Reading the Interface: An Antibody Against Putative Paraquat-Inducible Protein A

The target is a putative paraquat-inducible protein A from Sphingomonadaceae, or possibly one domain of it.

Target sequence: MSFPNETLDAAHRHSANHKAELERSEVCGCFFCEKAFAVKDIAEWVDDESGTALCPRCGVDAVIGSASGFPVADAKFIGAMRERWFN

Starting antibody Fv: VH: QVQLQQSGPELEKPGASVKISCKASGYTFNGLIMNWVKQSHGKSLEWIGLILPKIGETSYNQKFRGKATLTVDKSSSTAYMDLLSLTSEDSAVYFCARGFFFSPRRDYWGSGTPVTVSS VL: DIELTQSPAIMSASPGEKVTMTCSASSSVKYIHWYQQKSGTSPKRWIYDTSKLVSGVPGRFSGSGSGNSYSLTISSVEAEDDATYYCQQQRLERLTFGSGTKVEIK

This is the structural model for those sequences.
Amino acid sequence: MSFPNETLDAAHRHSANHKAELERSEVCGCFFCEKAFAVKDIAEWVDDESGTALCPRCGVDAVIGSASGFPVADAKFIGAMRERWFN
Amino acid sequence: QVQLQQSGPELEKPGASVKISCKASGYTFNGLIMNWVKQSHGKSLEWIGLILPKIGETSYNQKFRGKATLTVDKSSSTAYMDLLSLTSEDSAVYFCARGFFFSPRRDYWGSGTPVTVSS
Amino acid sequence: DIELTQSPAIMSASPGEKVTMTCSASSSVKYIHWYQQKSGTSPKRWIYDTSKLVSGVPGRFSGSGSGNSYSLTISSVEAEDDATYYCQQQRLERLTFGSGTKVEIK
């Protein structure tokens, strides 16, 4: 089962300038290291317009929150995101 | 402002090793992937590898495995690259660069460290 | 390995001319980035995700393409555009840059 590129591109737009969205999210996922975590675990932010989270596990700015509507804790989805953006 | 300050030019003999530094300032060192790039005299760019400063994990271009070793010192916000067993093929300018390969945001590059391997 | 071949290697243009350069991939890629490098300086990302301009890049620049074939166009060159332009594809262990196109402004 694969995800359309359109979906993966839409999800990617939620990986930056997203502090408010992450604060509404029950779970966050990183599409570089493929780990899930709570927003409270995020300790470091890029100082940009609206805040961009750094993954608390690997440090990469590849975090998407569940409030985006994407299945950020789904291993297949996060794996597809990694493949599109890092492989 | 964000800066990547690289160590100065190196002149070495074949067979020697060199360690190049890249000191980051202006924002969180842990935050972005640190990349290293080789540019041979006026030619194209070759990606050497990357290191994740937060956890020290590396990924290398296969061509540079055994040639380059990437490390970080988080306490000094400095990334390092060791080049081993130098040959004339290693003569180039070496750049460190942050955050640019995997993000739509502005990239940051060091000014480059020239390495010359004489015969 | 994905090889990126850029054409032409060198071109000359007068101010106001339209310039187009190409980047051809040996295997299909999903998108590419473009970098500008002026003589004696480090490269800078110029166009990302095929067609999106990095903040501060003049609107006369555009990027397009898909699959194996990509291009960068400058609609009306200016003296400050004198530089070498590199395409780049990203795949973690096989990240590669193109051979480069040097643009010389007369």

The site combines helices and loops, with nonpolar side chains at F32, V60, W85 and F86 and acidic ones at E44 and D61. Binder residues are tagged HC (heavy chain) or LC (light chain), and untagged residues belong to the target. Numbering is sequential along each chain. All structures and binding outcomes here are computed, not measured. Each variant is made from the best design so far and compared with it.

Problem: What's the binding verdict on HC L52→K/F102→I/P104→M?

Solution: Unfavorable: weaker predicted binding. Originally HC L52 rests against F32, HC F102 lies against F86, and HC P104 grazes H12. The variant cannot be placed reliably. Losing an aromatic pairing may hurt, but no single swap can be blamed.

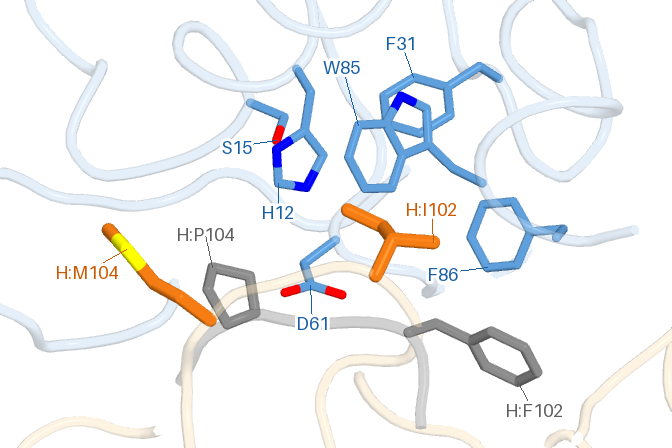
HC F102→I/P104→M near H12, F31 and F86, with old side chains gray, new ones orange and target residues blue. In every panel, a dashed line is a polar contact in that particular model; a bond that most other predictions lack is treated as absent in the text.

Problem: Would the binder bind better or worse after HC K54→L/I55→M/S103→K?

Solution: Far worse, by prediction. HC K54 forms a salt bridge with E44 and lies along P56 through G59, while HC I55 meets C58 and HC S103 skims D61. Leucine cannot keep that charge pair, a possible cost, though the variant's placement is too uncertain to tell.

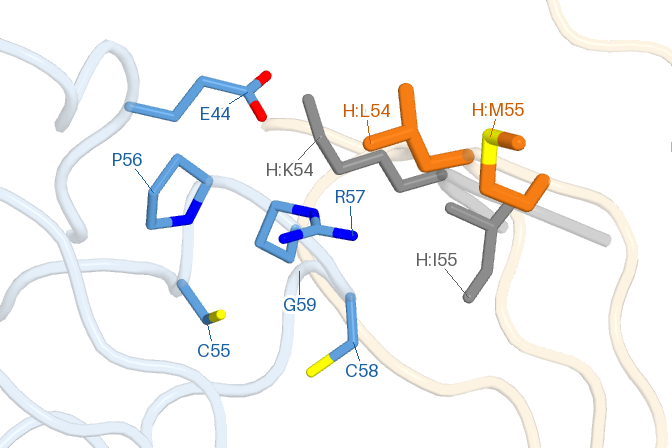
HC K54→L/I55→M, laid onto the earlier pose, beside E44 and C55 through G59.

Problem: Suppose HC R106→H were present. Would this make a poorer binder?

Solution: Yes, a poorer one is predicted. Neither side chain holds a steady contact with the target, and LC K30 even gains a salt bridge with D9. The contacts do not explain the loss.

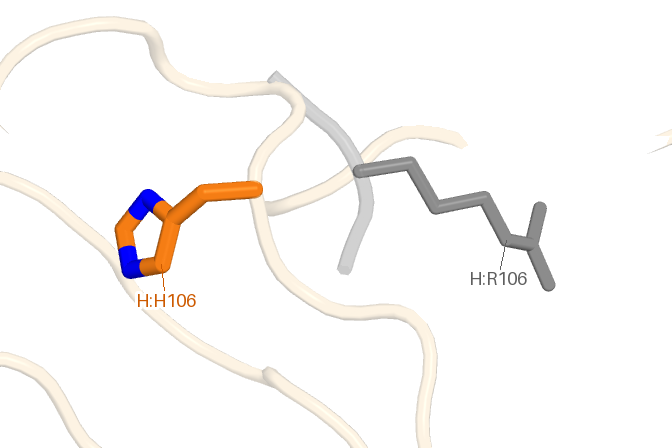
HC R106→H, with the old binder laid onto the new pose and no target residue close enough to draw.

Problem: What's the binding verdict on HC R105→K?

Solution: Favorable: stronger predicted binding. Arginine's salt bridge with D61 gives way to lysine lying against V46 and hydrogen bonding to the D47 backbone. LC K30 also loses its close approach to the like-charged R84. The slimmer side chain may suit this acidic loop better while staying positive. This swap is carried forward.

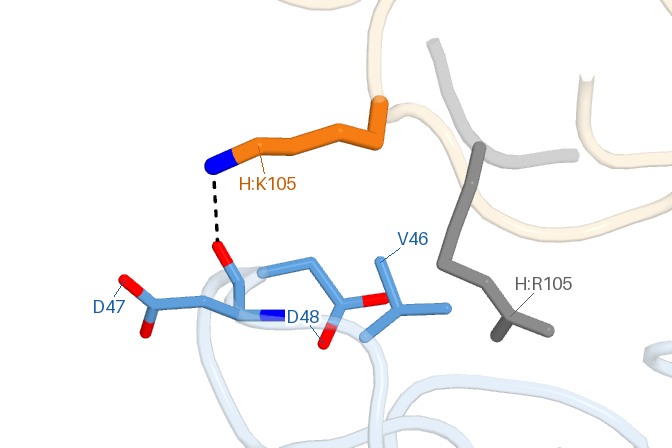
HC R105→K beside V46, D47 and D48, with the old binder laid onto the new pose.

Problem: With HC K105 in place, would binding be better or worse after HC R106→H?

Solution: Worse again, as modelled. Histidine brushes V46 and D47, where arginine had no lasting contact, and LC K30 returns to R84. Two losses suggest that arginine helps indirectly, perhaps by supporting the shape of CDR-H3.

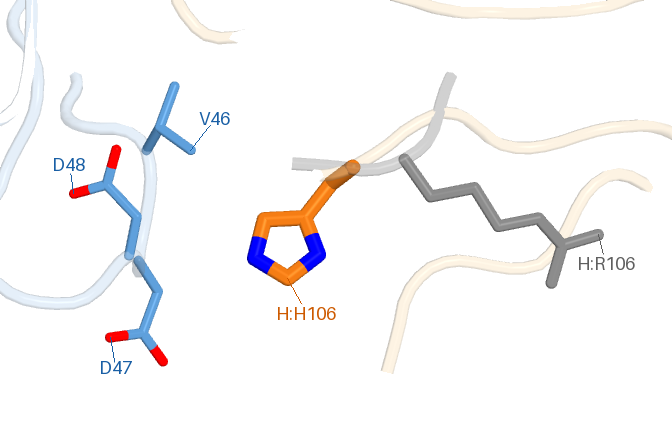
HC R106→H near V46, D47 and D48.

Problem: Suppose HC F101→L and LC D49→P/L92→V were present. Would this make a poorer binder?

Solution: Yes, a far poorer one is predicted. HC F101 normally touches V60 and F86, its backbone bonding to D61. LC L92 touches F32 and F86 and shares a backbone hydrogen bond with F86, while LC D49 only skims H12 and W85. No dependable pose emerges. Trimming two nonpolar contacts could hurt, as could proline's backbone constraints.

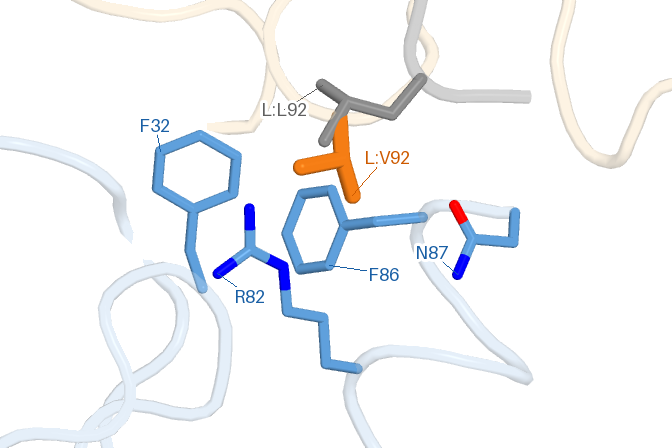
LC L92→V beside F32, R82, F86 and N87.

Problem: What's the binding verdict on HC F101→K?

Solution: Unfavorable: weaker computed binding. Lysine still reaches F86, but the V60 contact and the backbone bond to D61 vanish, and HC K54 leaves P56 and R57. A flexible, charged chain seems a poor substitute for a ring between nonpolar residues.

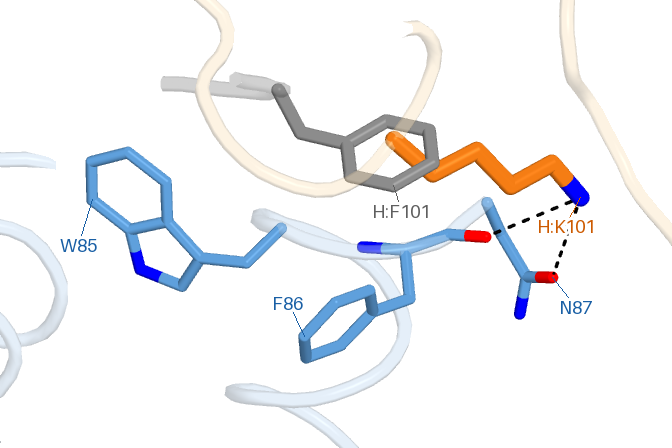
HC F101→K near W85, F86 and N87, with the old binder laid onto the new pose.

Problem: Would the binder bind better or worse after HC G31→T and LC L92→G?

Solution: Worse, the prediction says. HC T31 settles against E44, which glycine only grazed, and HC K54 gains a hydrogen bond to the P56 backbone. However, LC G92 retains only the backbone bond with F86, losing leucine's packing against F32 and F86, and LC K30 nears R84. The lost nonpolar contact may outweigh the gains.

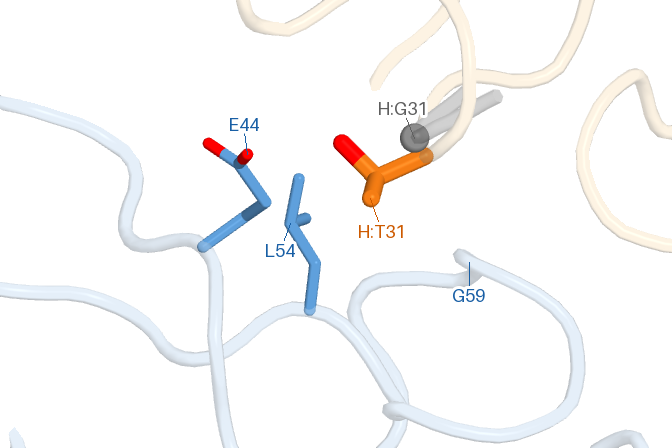
HC G31→T beside E44, L54 and G59.

Problem: Suppose HC K54→R/P104→F were present. Would this make a poorer binder?

Solution: Yes, a poorer one is expected. HC K54 currently touches P56 and R57; arginine adds C58, G59 and a salt bridge with E44. Meanwhile HC F104 loses proline's contact with D48 and finds no steady partner. Both variants replacing this proline fare worse, so its rigidity may matter, though neither isolates it.

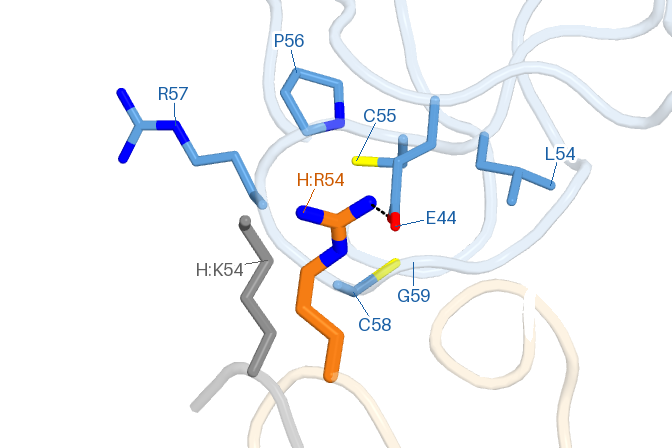
HC K54→R beside E44 and the target loop from L54 to G59.

Problem: What's the binding verdict on LC K30→H/Y31→F?

Solution: Indifferent: no real change is predicted. LC H30 stays against R84 and adds a hydrogen bond to it. LC F31 stays against W85 but, lacking tyrosine's hydroxyl, no longer bonds to its backbone. The gain and loss may cancel, and neither swap is kept.

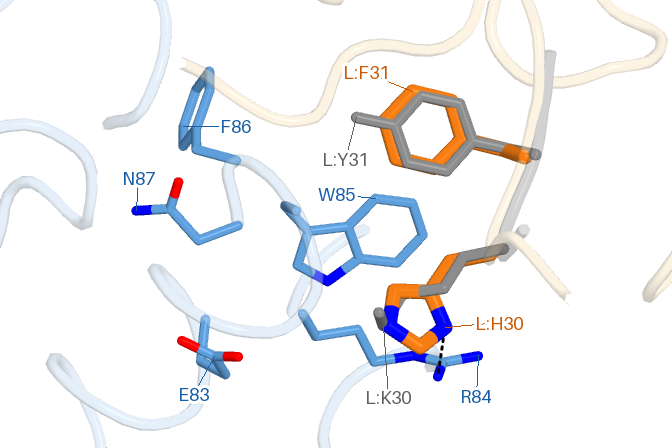
LC K30→H/Y31→F beside R84 and W85.

Problem: Would the binder bind better or worse after HC I33→W/F102→M and LC Y31→L?

Solution: Much worse, as computed. HC W33 meets F86 instead of isoleucine's partners, F32 and V60. HC M102 keeps H12, F31 and the backbone bond to D61 but loses A62, W85 and F86. LC L31 touches W85 without tyrosine's hydrogen bond. Although HC F101 picks up W85, the swaps together probably spoil the fit to the aromatic patch.

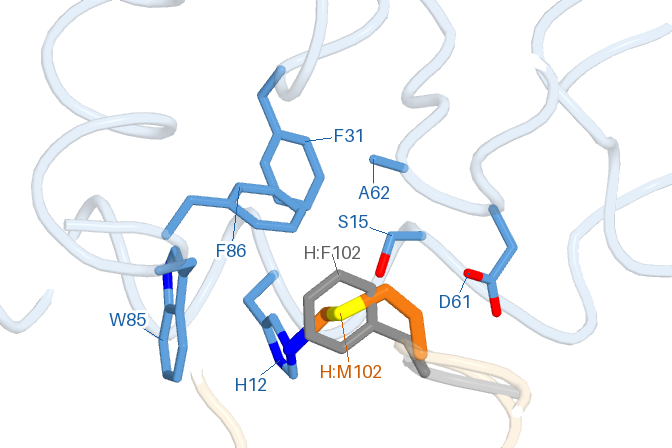
HC F102→M among H12, F31, D61, W85 and F86.

Problem: Suppose HC L52→I and LC R91→K were present. Would this make a poorer binder?

Solution: No, it is predicted to be about as good as before. HC I52 keeps F32 and adds C58. LC K91 still touches N87 but loses arginine's bond to its backbone, and LC K30 approaches R84. These conservative swaps appear to trade minor contacts, and the best design so far stands.

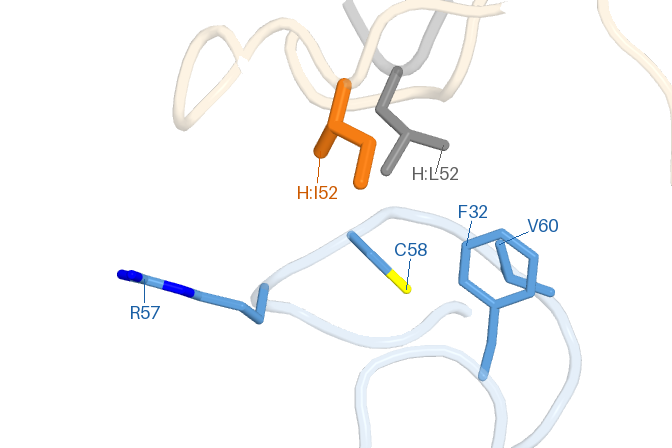
HC L52→I near F32, C58 and V60.

Problem: What's the binding verdict on HC F101→L alone?

Solution: Unfavorable: much weaker predicted binding. Leucine holds none of phenylalanine's contacts with V60, F86 or D61. HC K54 also loses R57, and HC F102 loses W85. Being nonpolar seems insufficient here, and the broad ring may help seat its neighbors.

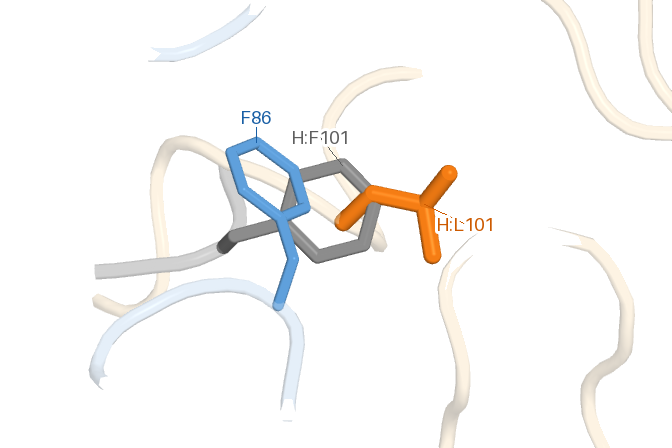
HC F101→L near F86, with the old binder laid onto the new pose.

Problem: Would the binder bind better or worse after HC F101→L together with LC R91→K?

Solution: Worse, according to the prediction. This time HC L101 reaches D61 and F86, but still lacks the V60 contact and the backbone bond to D61. LC K91 again loses the bond to N87. Leucine's partial seating may explain the milder loss, though how the LC swap would encourage that is unclear.

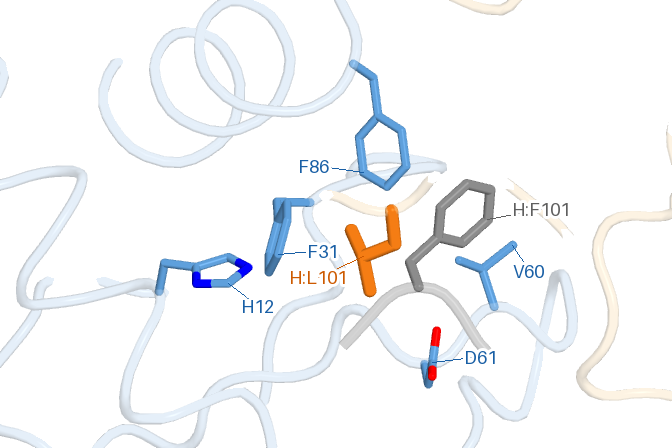
HC F101→L near V60, D61 and F86.

Problem: Suppose HC L32→G/L52→I were present. Would this make a poorer binder?

Solution: No, a far better one is predicted. HC G32 exchanges leucine's contact with L54 for a backbone-to-backbone hydrogen bond with G59, and HC I52 touches V60 as well as F32. The pose shifts: HC R98 forms a salt bridge with E44, HC F102 presses against D61, and HC S103 meets V46. Removing a side chain may let the backbone approach more closely. The earlier variant containing HC I52 made little difference, which points toward glycine without isolating it. Both swaps are carried forward.

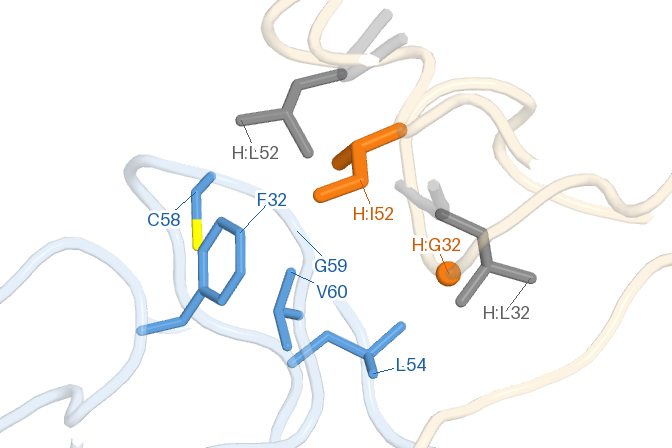
HC L32→G/L52→I beside F32, L54, G59 and V60.

Problem: What's the binding verdict on HC N30→T and LC L92→A/E93→L?

Solution: Favorable: stronger modelled binding. LC L93 spans F32 and F86, where glutamate reached only F32. LC A92 keeps F86 but releases N87, and HC T30 grazes G59 as asparagine did. Replacing a charge beside two aromatic rings with a nonpolar chain is a plausible cause, though untested alone. All three swaps are kept.

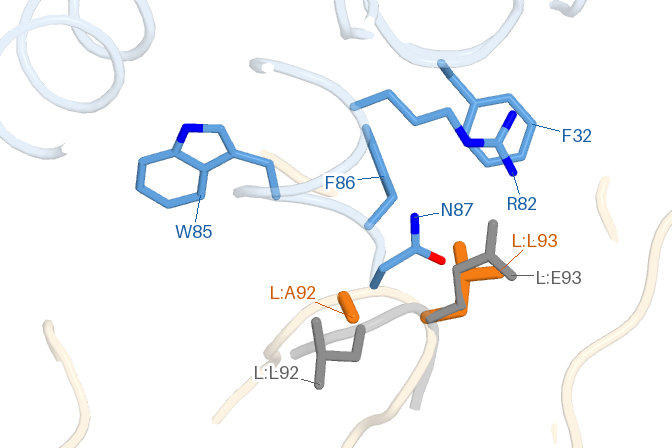
LC L92→A/E93→L beside F32, F86 and N87.

Problem: Would the binder bind better or worse after HC Y27→F/G32→S/I52→T?

Solution: Worse, as modelled. HC S32 loses glycine's backbone bond with G59. HC T52 keeps F32 and V60 but is more polar, and HC position 27 has no steady contact either way. HC F102 no longer presses against D61. New links from HC T28 to E44, HC E57 to R82 and HC F101 to F32 do not compensate, perhaps because the close backbone fit matters more.

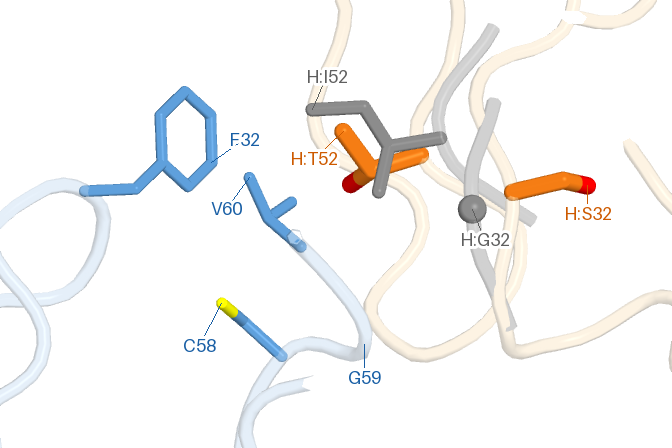
HC G32→S/I52→T near F32, G59 and V60.

The overall best design carries HC N30→T/L32→G/L52→I/R105→K and LC L92→A/E93→L. It is predicted to bind far better than the start, with a confidently modelled interface.

Final sequences: VH: QVQLQQSGPELEKPGASVKISCKASGYTFTGGIMNWVKQSHGKSLEWIGLIIPKIGETSYNQKFRGKATLTVDKSSSTAYMDLLSLTSEDSAVYFCARGFFFSPKRDYWGSGTPVTVSS VL: DIELTQSPAIMSASPGEKVTMTCSASSSVKYIHWYQQKSGTSPKRWIYDTSKLVSGVPGRFSGSGSGNSYSLTISSVEAEDDATYYCQQQRALRLTFGSGTKVEIK

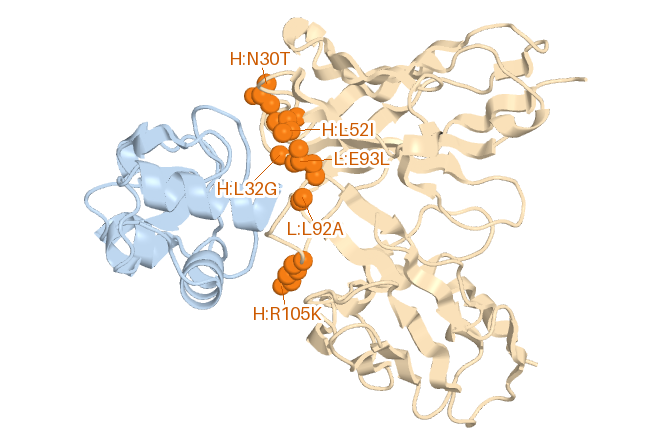
The final complex, with the target pale blue, the binder pale orange and side chains that differ from the start as orange spheres.

The predictions favor an aromatic center in CDR-H3: HC F101 against V60 and F86, and HC F102 against H12, F31, W85 and F86. Their backbones, with that of HC S103, hydrogen bond to D61, while HC F100 covers V46 and L54. Around this center they favor glycine at HC 32 next to G59, and nonpolar HC I52, LC A92 and LC L93 over the patch formed by F32, V60 and F86, although these arrived in combined swaps. Positive side chains meet the acidic residues, HC R98 pairing with E44 and HC K105 with E49, and HC K54 lies along P56 through G59.

The clearest changes to avoid are leucine or lysine at HC 101 and histidine at HC 106. Combined swaps also argue against replacing HC F102 or HC P104, enlarging HC G32 or HC I33, and reducing LC 92 to glycine. An added salt bridge does not guarantee better predicted binding, and preserving the nonpolar and backbone fit appears to count for more.